# Editing a minibinder against peptide deformylase

The target was peptide deformylase from Verrucomicrobiota, possibly a single domain of it: MGLRVTQYGEGVLHEKGEKITQFDGELKALAEEMLETMHKHEGIGLAAQQIGKAIRLCVVELGEAAHDTGEAVLDGRRIPPAILMPLVLVNPRIELPTPVEMEVMEEGCLSFRQVRGNVTRPIVIEVFYQDLEGVEHHLVCEGLLSRCIQHEVDHLNGILFIDRMEKADFARIRSKVRKLKRLGQADDPLRANS

The starting binder was a 92-residue miniprotein: MSELEAIYPIYDIIKDKNGNEIIKLQQIVDEKDIKTGKTIAKYAATLTEDENGEIEIEVKKYIGGFEVDITKEEFEKVAKIVKEEFEKEKKK

A model of the two together, with the target as the first chain:
Amino acid sequence: MGLRVTQYGEGVLHEKGEKITQFDGELKALAEEMLETMHKHEGIGLAAQQIGKAIRLCVVELGEAAHDTGEAVLDGRRIPPAILMPLVLVNPRIELPTPVEMEVMEEGCLSFRQVRGNVTRPIVIEVFYQDLEGVEHHLVCEGLLSRCIQHEVDHLNGILFIDRMEKADFARIRSKVRKLKRLGQADDPLRANS
Amino acid sequence: MSELEAIYPIYDIIKDKNGNEIIKLQQIVDEKDIKTGKTIAKYAATLTEDENGEIEIEVKKYIGGFEVDITKEEFEKVAKIVKEEFEKEKKK
Repeated sequence: MGLRVTQYGEGVLHEKGEKITQFDGELKALAEEMLETMHKHEGIGLAAQQIGKAIRLCVVELGEAAHDTGEAVLDGRRIPPAILMPLVLVNPRIELPTPVEMEVMEEGCLSFRQVRGNVTRPIVIEVFYQDLEGVEHHLVCEGLLSRCIQHEVDHLNGILFIDRMEKADFARIRSKVRKLKRLGQADDPLRANS
Repeated sequence: MSELEAIYPIYDIIKDKNGNEIIKLQQIVDEKDIKTGKTIAKYAATLTEDENGEIEIEVKKYIGGFEVDITKEEFEKVAKIVKEEFEKEKKK
């Protein structure tokens, strides 16, 4: 059970997701399928583009790491990050609180098999999103949760973690990335120009 | 001597309270000492373009995590970089 995860080289990964305006049973079913797909592949985040749909939906489940990601404030109330899991983000948008402090973490992605790289990103973010009922929320978070949400929201904008890497770090994996792109283009079920 | 480097753009298309489309770029700009590579200052910039194409830019300067006054010269240098980054993101 689970959906196919799109791979680097497939065109949908570069598409901006369309805003979701219908908060119905189909959306809830899709979110559940995304969570199952993510868990099957042992991921902690998944964006709709990774299951072939250019819409503004992503999911996050940190598992045990939720106990080590630092602080979270949901709608003005401090909340343990683990209570937020699984997190379903509809139409998410990120604001960077100031001052912006950056950190480097190694990232991987279910769409980049066996490829990982160091990415510098803000430590703290504010996330404005809707839940599956369409209710608006404001989340302030840090650590791995912040990192994961930024990674997934980038997917919704057609941005991949390799696009955020410093040139020197990308150079170390360029050959692997090039090979992965060729393989993914060959597997694209739409058979668009590759 | 120092140099400015634009990092980590966030480019969004959002709506104002009247439903009008606004393009928003959030841009971090680092000022680094050329000799040491150390960060001297960090600038948090926001550029918005409204439905009429009018651009507004806000820039805040930080040293060691504390907001400090920004000079006209510093603002103009950062704003130029931010406008360049905005045009790059727009073309994507």

The site ran from the target's strand residues R93 to E95, through a loop carrying L96, T98, P99 and V100, to M102. Nearby lay target R121 and P122, and the helical residues Q150 and R164. The binder met this surface with several strands and a loop holding its Y8 and P9.

Every structure and outcome here was computed, and none was measured experimentally. Each round edited the template, meaning the best binder up to that point.

## The binder's sheet and C-terminus

Round 1 combined K24R and Y62F, and the complex was likely tighter than with the starting binder. On binder strand 3, R24 kept the lysine's salt bridge to target E95 and stayed near the like charge of target R93. On strand 5, F62 still rested against target T98 and P99 but, lacking a hydroxyl, gave up the hydrogen bond to T98. Binder Q26 also lost its packing on target E95, and binder I28 on target M102. These contacts did not explain the gain, and neither edit was tested alone. Both entered the template.

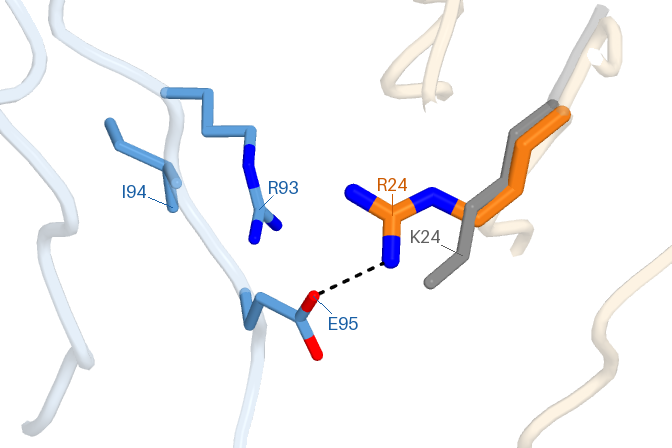
K24R, with the old side chain in gray, the new one in orange, and target R93, I94 and E95 in blue. Dashes in these pictures mark polar contacts in a single prediction; the text follows the consensus of the predictions, so the two can differ.

In round 2, K60R was estimated to diminish binding sharply. Binder K60, on strand 5, had only grazed target T98, yet the variant could not be placed reliably on the target. The charge was unchanged, so the broader guanidinium group may have been hard to accommodate. The template kept K60.

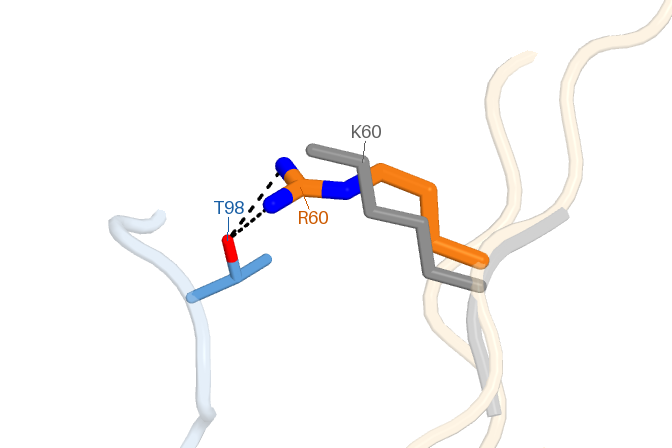
K60R beside target T98.

Round 3 paired D12E with K92R, which likely left complex formation about the same. Binder D12, on strand 2, had scarcely reached target R93 and I94; the longer glutamate lay against R93 and hydrogen-bonded to the I94 backbone. At the binder's C-terminus, K92 had brushed target K16, whereas R92 bonded to the backbones of target N157 and G158 and leaned on I159. Its charge sat close to that of target K16, a possible offsetting cost. Neither edit was kept.

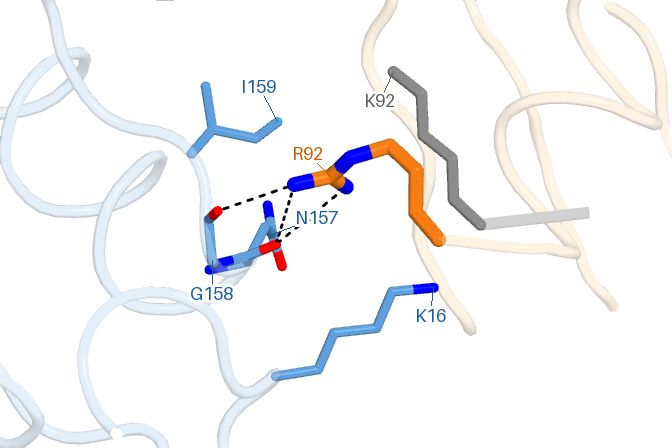
K92R with target K16, N157, G158 and I159.

For the D12A variant of round 4, predicted binding deteriorated severely. The aspartate had made only slight contact with target R93 and I94, but with alanine no dependable binding mode emerged. The carboxylate may have mattered for its charge near target R93 or for the binder's own structure. The edit was dropped.

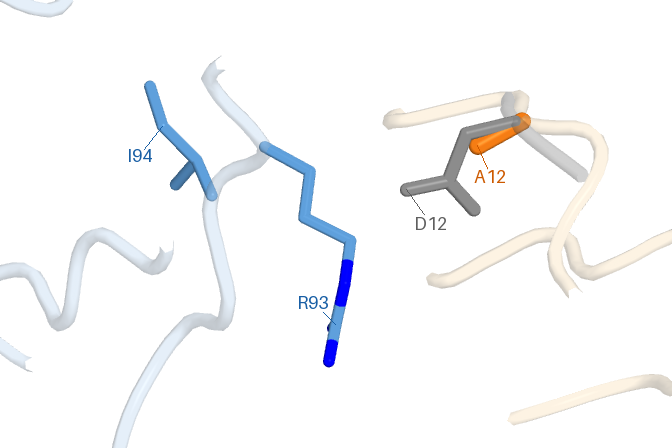
D12A laid onto the template's pose, with target R93 and I94.

## The binder's Y8 loop and nearby strands

In round 5, grafting Y8D and I10V onto the template greatly loosened its predicted grip. Binder Y8 had nestled against target M102, R121, P122 and R164, with hydrogen bonds to R121 and Q150, while binder I10 had covered target L96. The variant's placement was uncertain. Aspartate could in principle pair with the arginines, but it lacked the ring's surface and reach, and valine offered less hydrocarbon to the leucine. The two effects could not be separated, and the template stood.

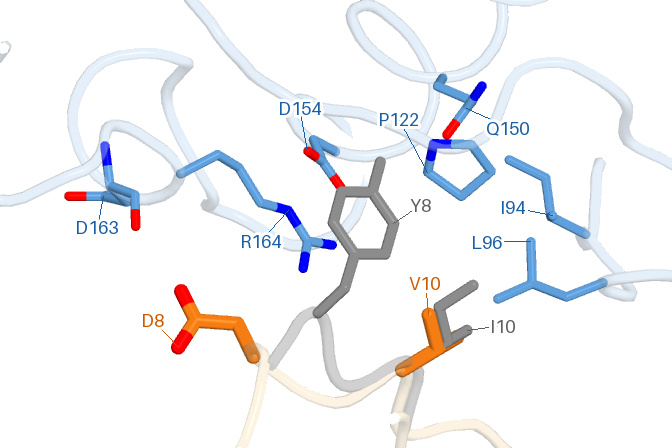
Y8D and I10V superimposed on the template's pose, with target residues including L96, P122, Q150 and R164.

Round 6, A6D, was flagged as far down in predicted affinity. Binder A6, on strand 1, had no lasting target contact, and the variant found no convincing position. A charged group two residues from binder Y8 might have disturbed that loop, though no contact showed this. The template kept A6.

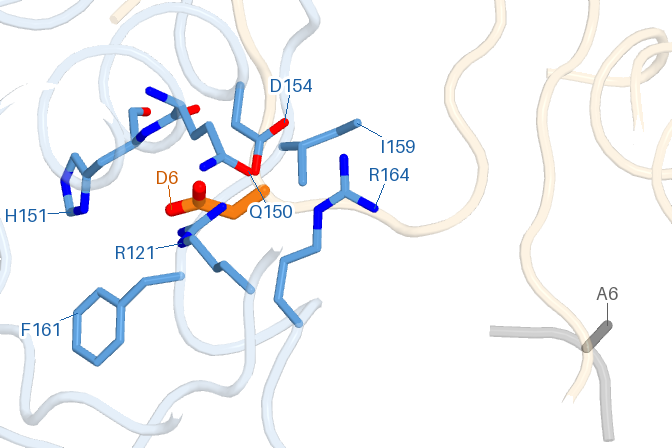
A6D laid onto the template's pose, with target residues including R121, Q150, D154 and R164.

With D30E in round 7, the complex was likely looser than with the template. Neither acid at this strand 3 position touched the target consistently, so the contacts left the loss unexplained. The edit was not kept.

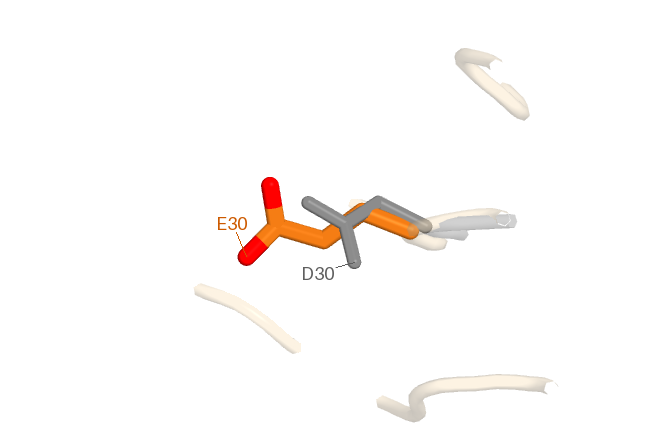
D30E, with no target residue near enough to draw.

In round 8, Y8L, I28V and K60T together were estimated to diminish binding greatly. Leucine preserved hydrophobicity at binder position 8 but could not supply the tyrosine's side-chain hydrogen bonding. Valine shortened binder I28, which had rested on target L96 and V100, and threonine replaced the lysine near target T98. With no trustworthy model of the complex, the loss could not be assigned to one edit. All were discarded.

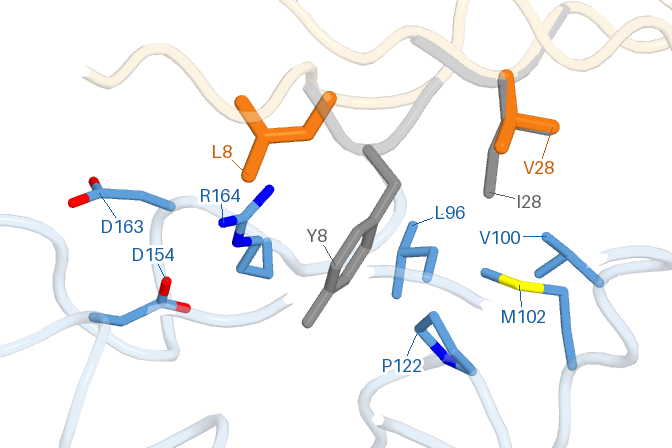
Y8L and I28V overlaid on the template's pose, with target residues including L96, V100, M102 and P122.

## Along the target from R93 to M102

Round 9 brought D30E, K42W and A44S, which together likely left complex formation unaffected. On binder strand 4, K42 had only skimmed target V100 and M102, whereas W42 settled against M102. That methionine also gained contact with binder I28 and lost it with binder Y8, so packing was partly redistributed. Binder S44 grazed target T98, as alanine had, and also V100; binder E30 still had no steady partner. Since D30E alone had been unfavorable, the strand 4 edits may have compensated for it. The template was unchanged.

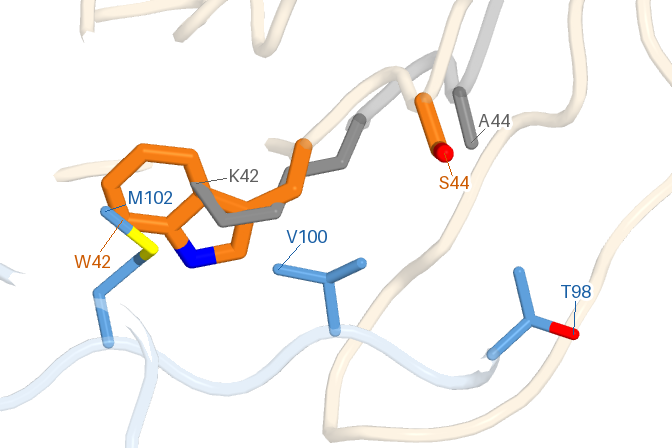
K42W and A44S with target T98, V100 and M102.

For the I13P variant of round 10, predicted binding improved. Neither residue at this strand 2 position held a steady target contact. Proline restricts the backbone and may have favored a shape suited to the site, but the contacts offered no explanation. P13 joined the template.

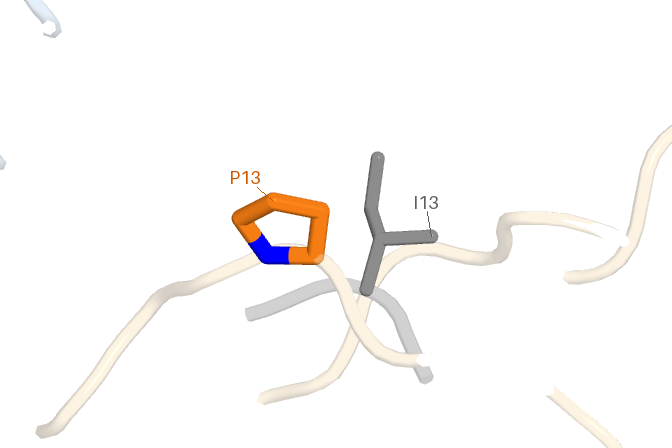
I13P, with no target residue within drawing distance.

In round 11, adding Y8R, P9T and I28L greatly weakened the template's modelled hold. The variant had no reliable bound arrangement. Arginine put a positive charge where the tyrosine had lain against target R121 and R164, plausibly causing repulsion. Binder P9 had made a backbone hydrogen bond to target R164, and threonine may have made that backbone more flexible. Leucine changed the branching presented to target L96 and V100. None was tested alone or kept.

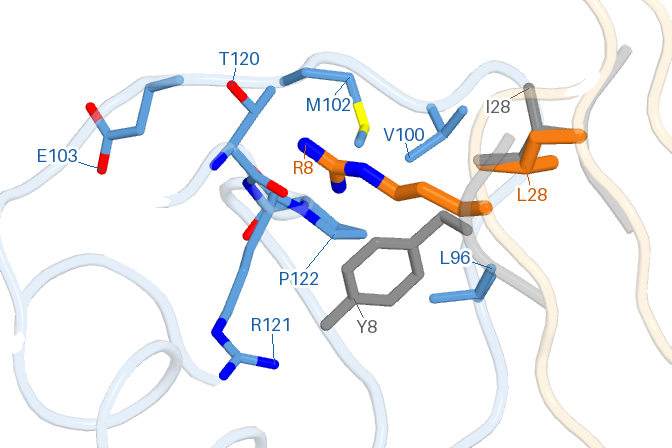
Y8R and I28L laid onto the template's pose, with target residues including L96, V100, M102 and R121.

Round 12, Q26Y with I28W, was flagged for a large fall in predicted affinity. Binder Q26 had hydrogen-bonded to the backbone of target I94 and L96, a role suited to an amide that both donates and accepts. Two bulky rings on strand 3 may have broken that pairing and crowded the target's loop, although the variant could not be positioned with confidence. The template stayed as it was.

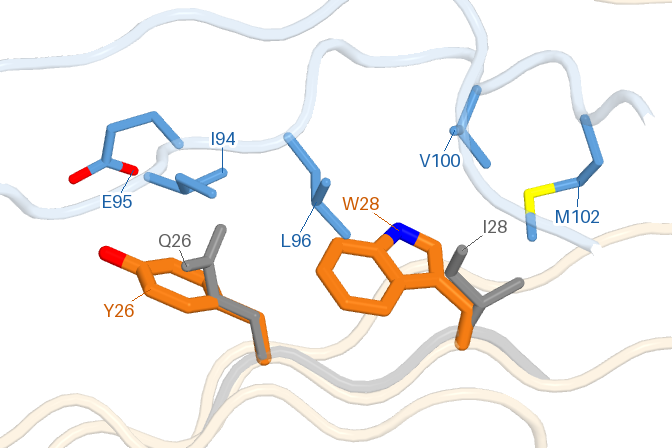
Q26Y and I28W overlaid on the template's pose, with target I94, E95, L96, V100 and M102.

With D12E alone in round 13, the complex was likely much looser than with the template. As in round 3, glutamate turned a marginal contact into packing on target R93 and a hydrogen bond to the target I94 backbone, gains that did not explain the loss. This time the binder carried P13 and lacked R92, and either difference could have mattered. The template kept D12.

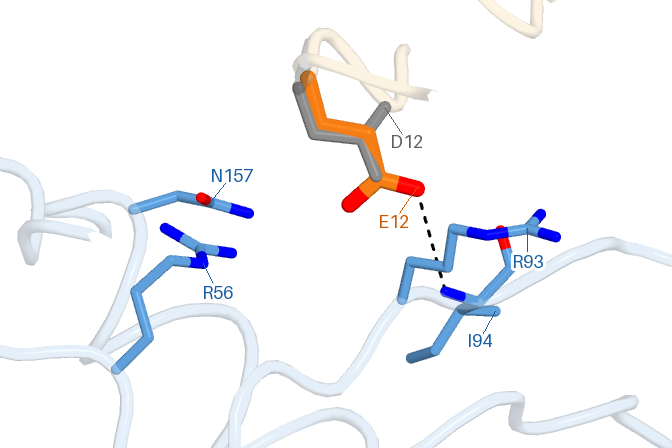
D12E with target R56, R93, I94 and N157.

In round 14, K42Q was estimated to boost binding. Where lysine had hardly met target V100 and M102, glutamine lay against target P99 and V100 and hydrogen-bonded to the V100 backbone. A neutral amide plausibly suited this stretch of nonpolar side chains and accessible backbone better than a charge did. Binder R24 lost a hydrogen bond to the target I94 backbone. Q42 was carried forward.

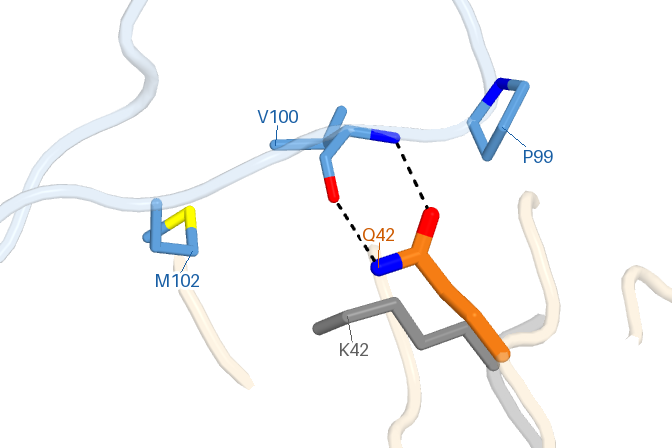
K42Q with target P99, V100 and M102.

Round 15 combined D12E, I14W and E89Q, which likely favored complex formation. Binder I14 had only brushed target R93, but W14 spread across target R93, I94, E95 and F128. Binder E12 again engaged target R93 and the I94 backbone, now with a hydrogen bond to N157 as well. On the binder's helix, Q89 grazed target K16, where E89 had made no steady contact.

Nearby, binder Y11 gained packing on target K16, binder P13 met target R56, and binder K15 formed a salt bridge with target E136. Binder R24 was no longer close to target R93, and binder Q42 lost its packing on target V100. Given round 13, the broad indole was a plausible source of the gain, but no variant isolated it. All three edits entered the template.

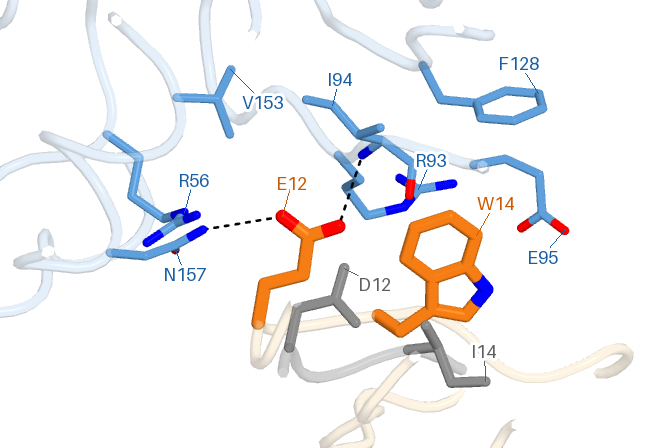
D12E and I14W with target residues including R93, I94, E95, F128 and N157.

For the R24H and Q26R variant of round 16, predicted binding deteriorated sharply. The shorter, mostly neutral H24 lost the salt bridge to target E95. Binder R26 kept the hydrogen bond to the target I94 backbone but lost the one to L96, and brought a like charge near target R93. Binder I10 and E12 lost interactions with target I94, as did binder P13 with target R56. New packing of binder I7 on target M102 and binder Q42 on target V100 apparently did not compensate. Both edits were dropped.

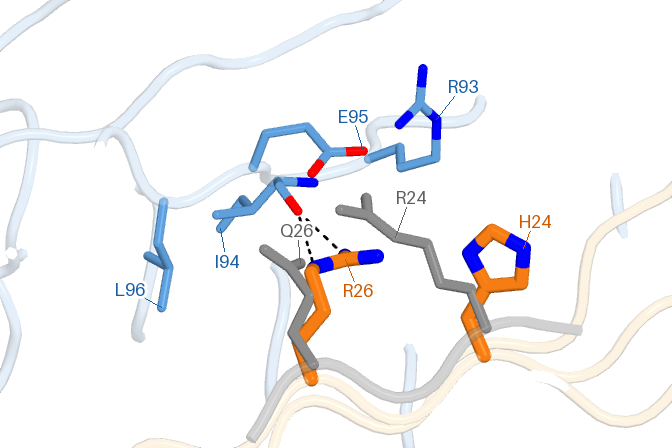
R24H and Q26R with target R93, I94, E95 and L96.

In round 17, grafting Q42M onto the template loosened its predicted grip. Methionine rested on target V100 but gave up the packing on target P99 and the hydrogen bond to the V100 backbone. Binder I10 also lost contact with target I94. Together with round 14, this suggested that the amide mattered more here than hydrophobicity. Q42 stayed.

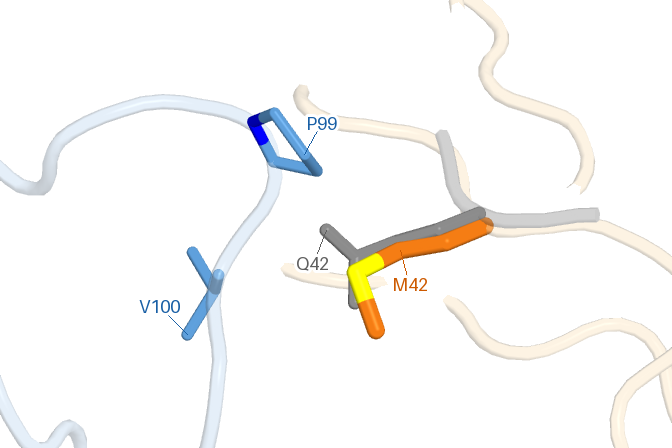
Q42M with target P99 and V100.

## The whole interface

The best design came from round 15, carried D12E, I13P, I14W, K24R, K42Q, Y62F and E89Q, and was predicted to bind far better than the start, with a confidently modelled interface: MSELEAIYPIYEPWKDKNGNEIIRLQQIVDEKDIKTGKTIAQYAATLTEDENGEIEIEVKKFIGGFEVDITKEEFEKVAKIVKEEFEKQKKK

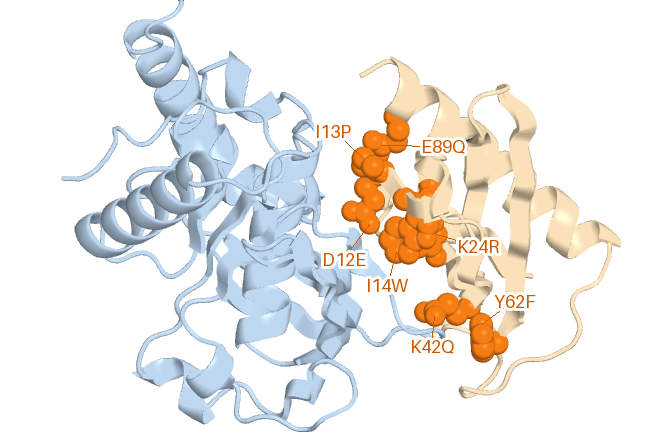
The final complex, with the target in pale blue, the binder in pale orange, and side chains that differ from the start as orange spheres.

The predictions favored a binder with tyrosine at position 8, packing among target M102, R121, P122 and R164 and bonding to R121 and Q150, followed by P9. They favored isoleucines at binder positions 10 and 28 around target L96, glutamines at 26 and 42 to pair with the target's backbone, and a positive residue at 24 opposite target E95. Binder W14 over target R93 to E95 and F128, and binder F62 against target T98 and P99, completed the main surface. Of these choices, only Q42 was tested singly. Proline at binder position 13 helped on its own, whereas E12 was part of a gain only alongside W14 and Q89.

The predictions disfavored every combination that replaced binder Y8, Q26 or I28, as well as methionine in place of Q42. They also disfavored A6D, D12A, D30E and K60R as single edits, so a position with little target contact was not necessarily free to change.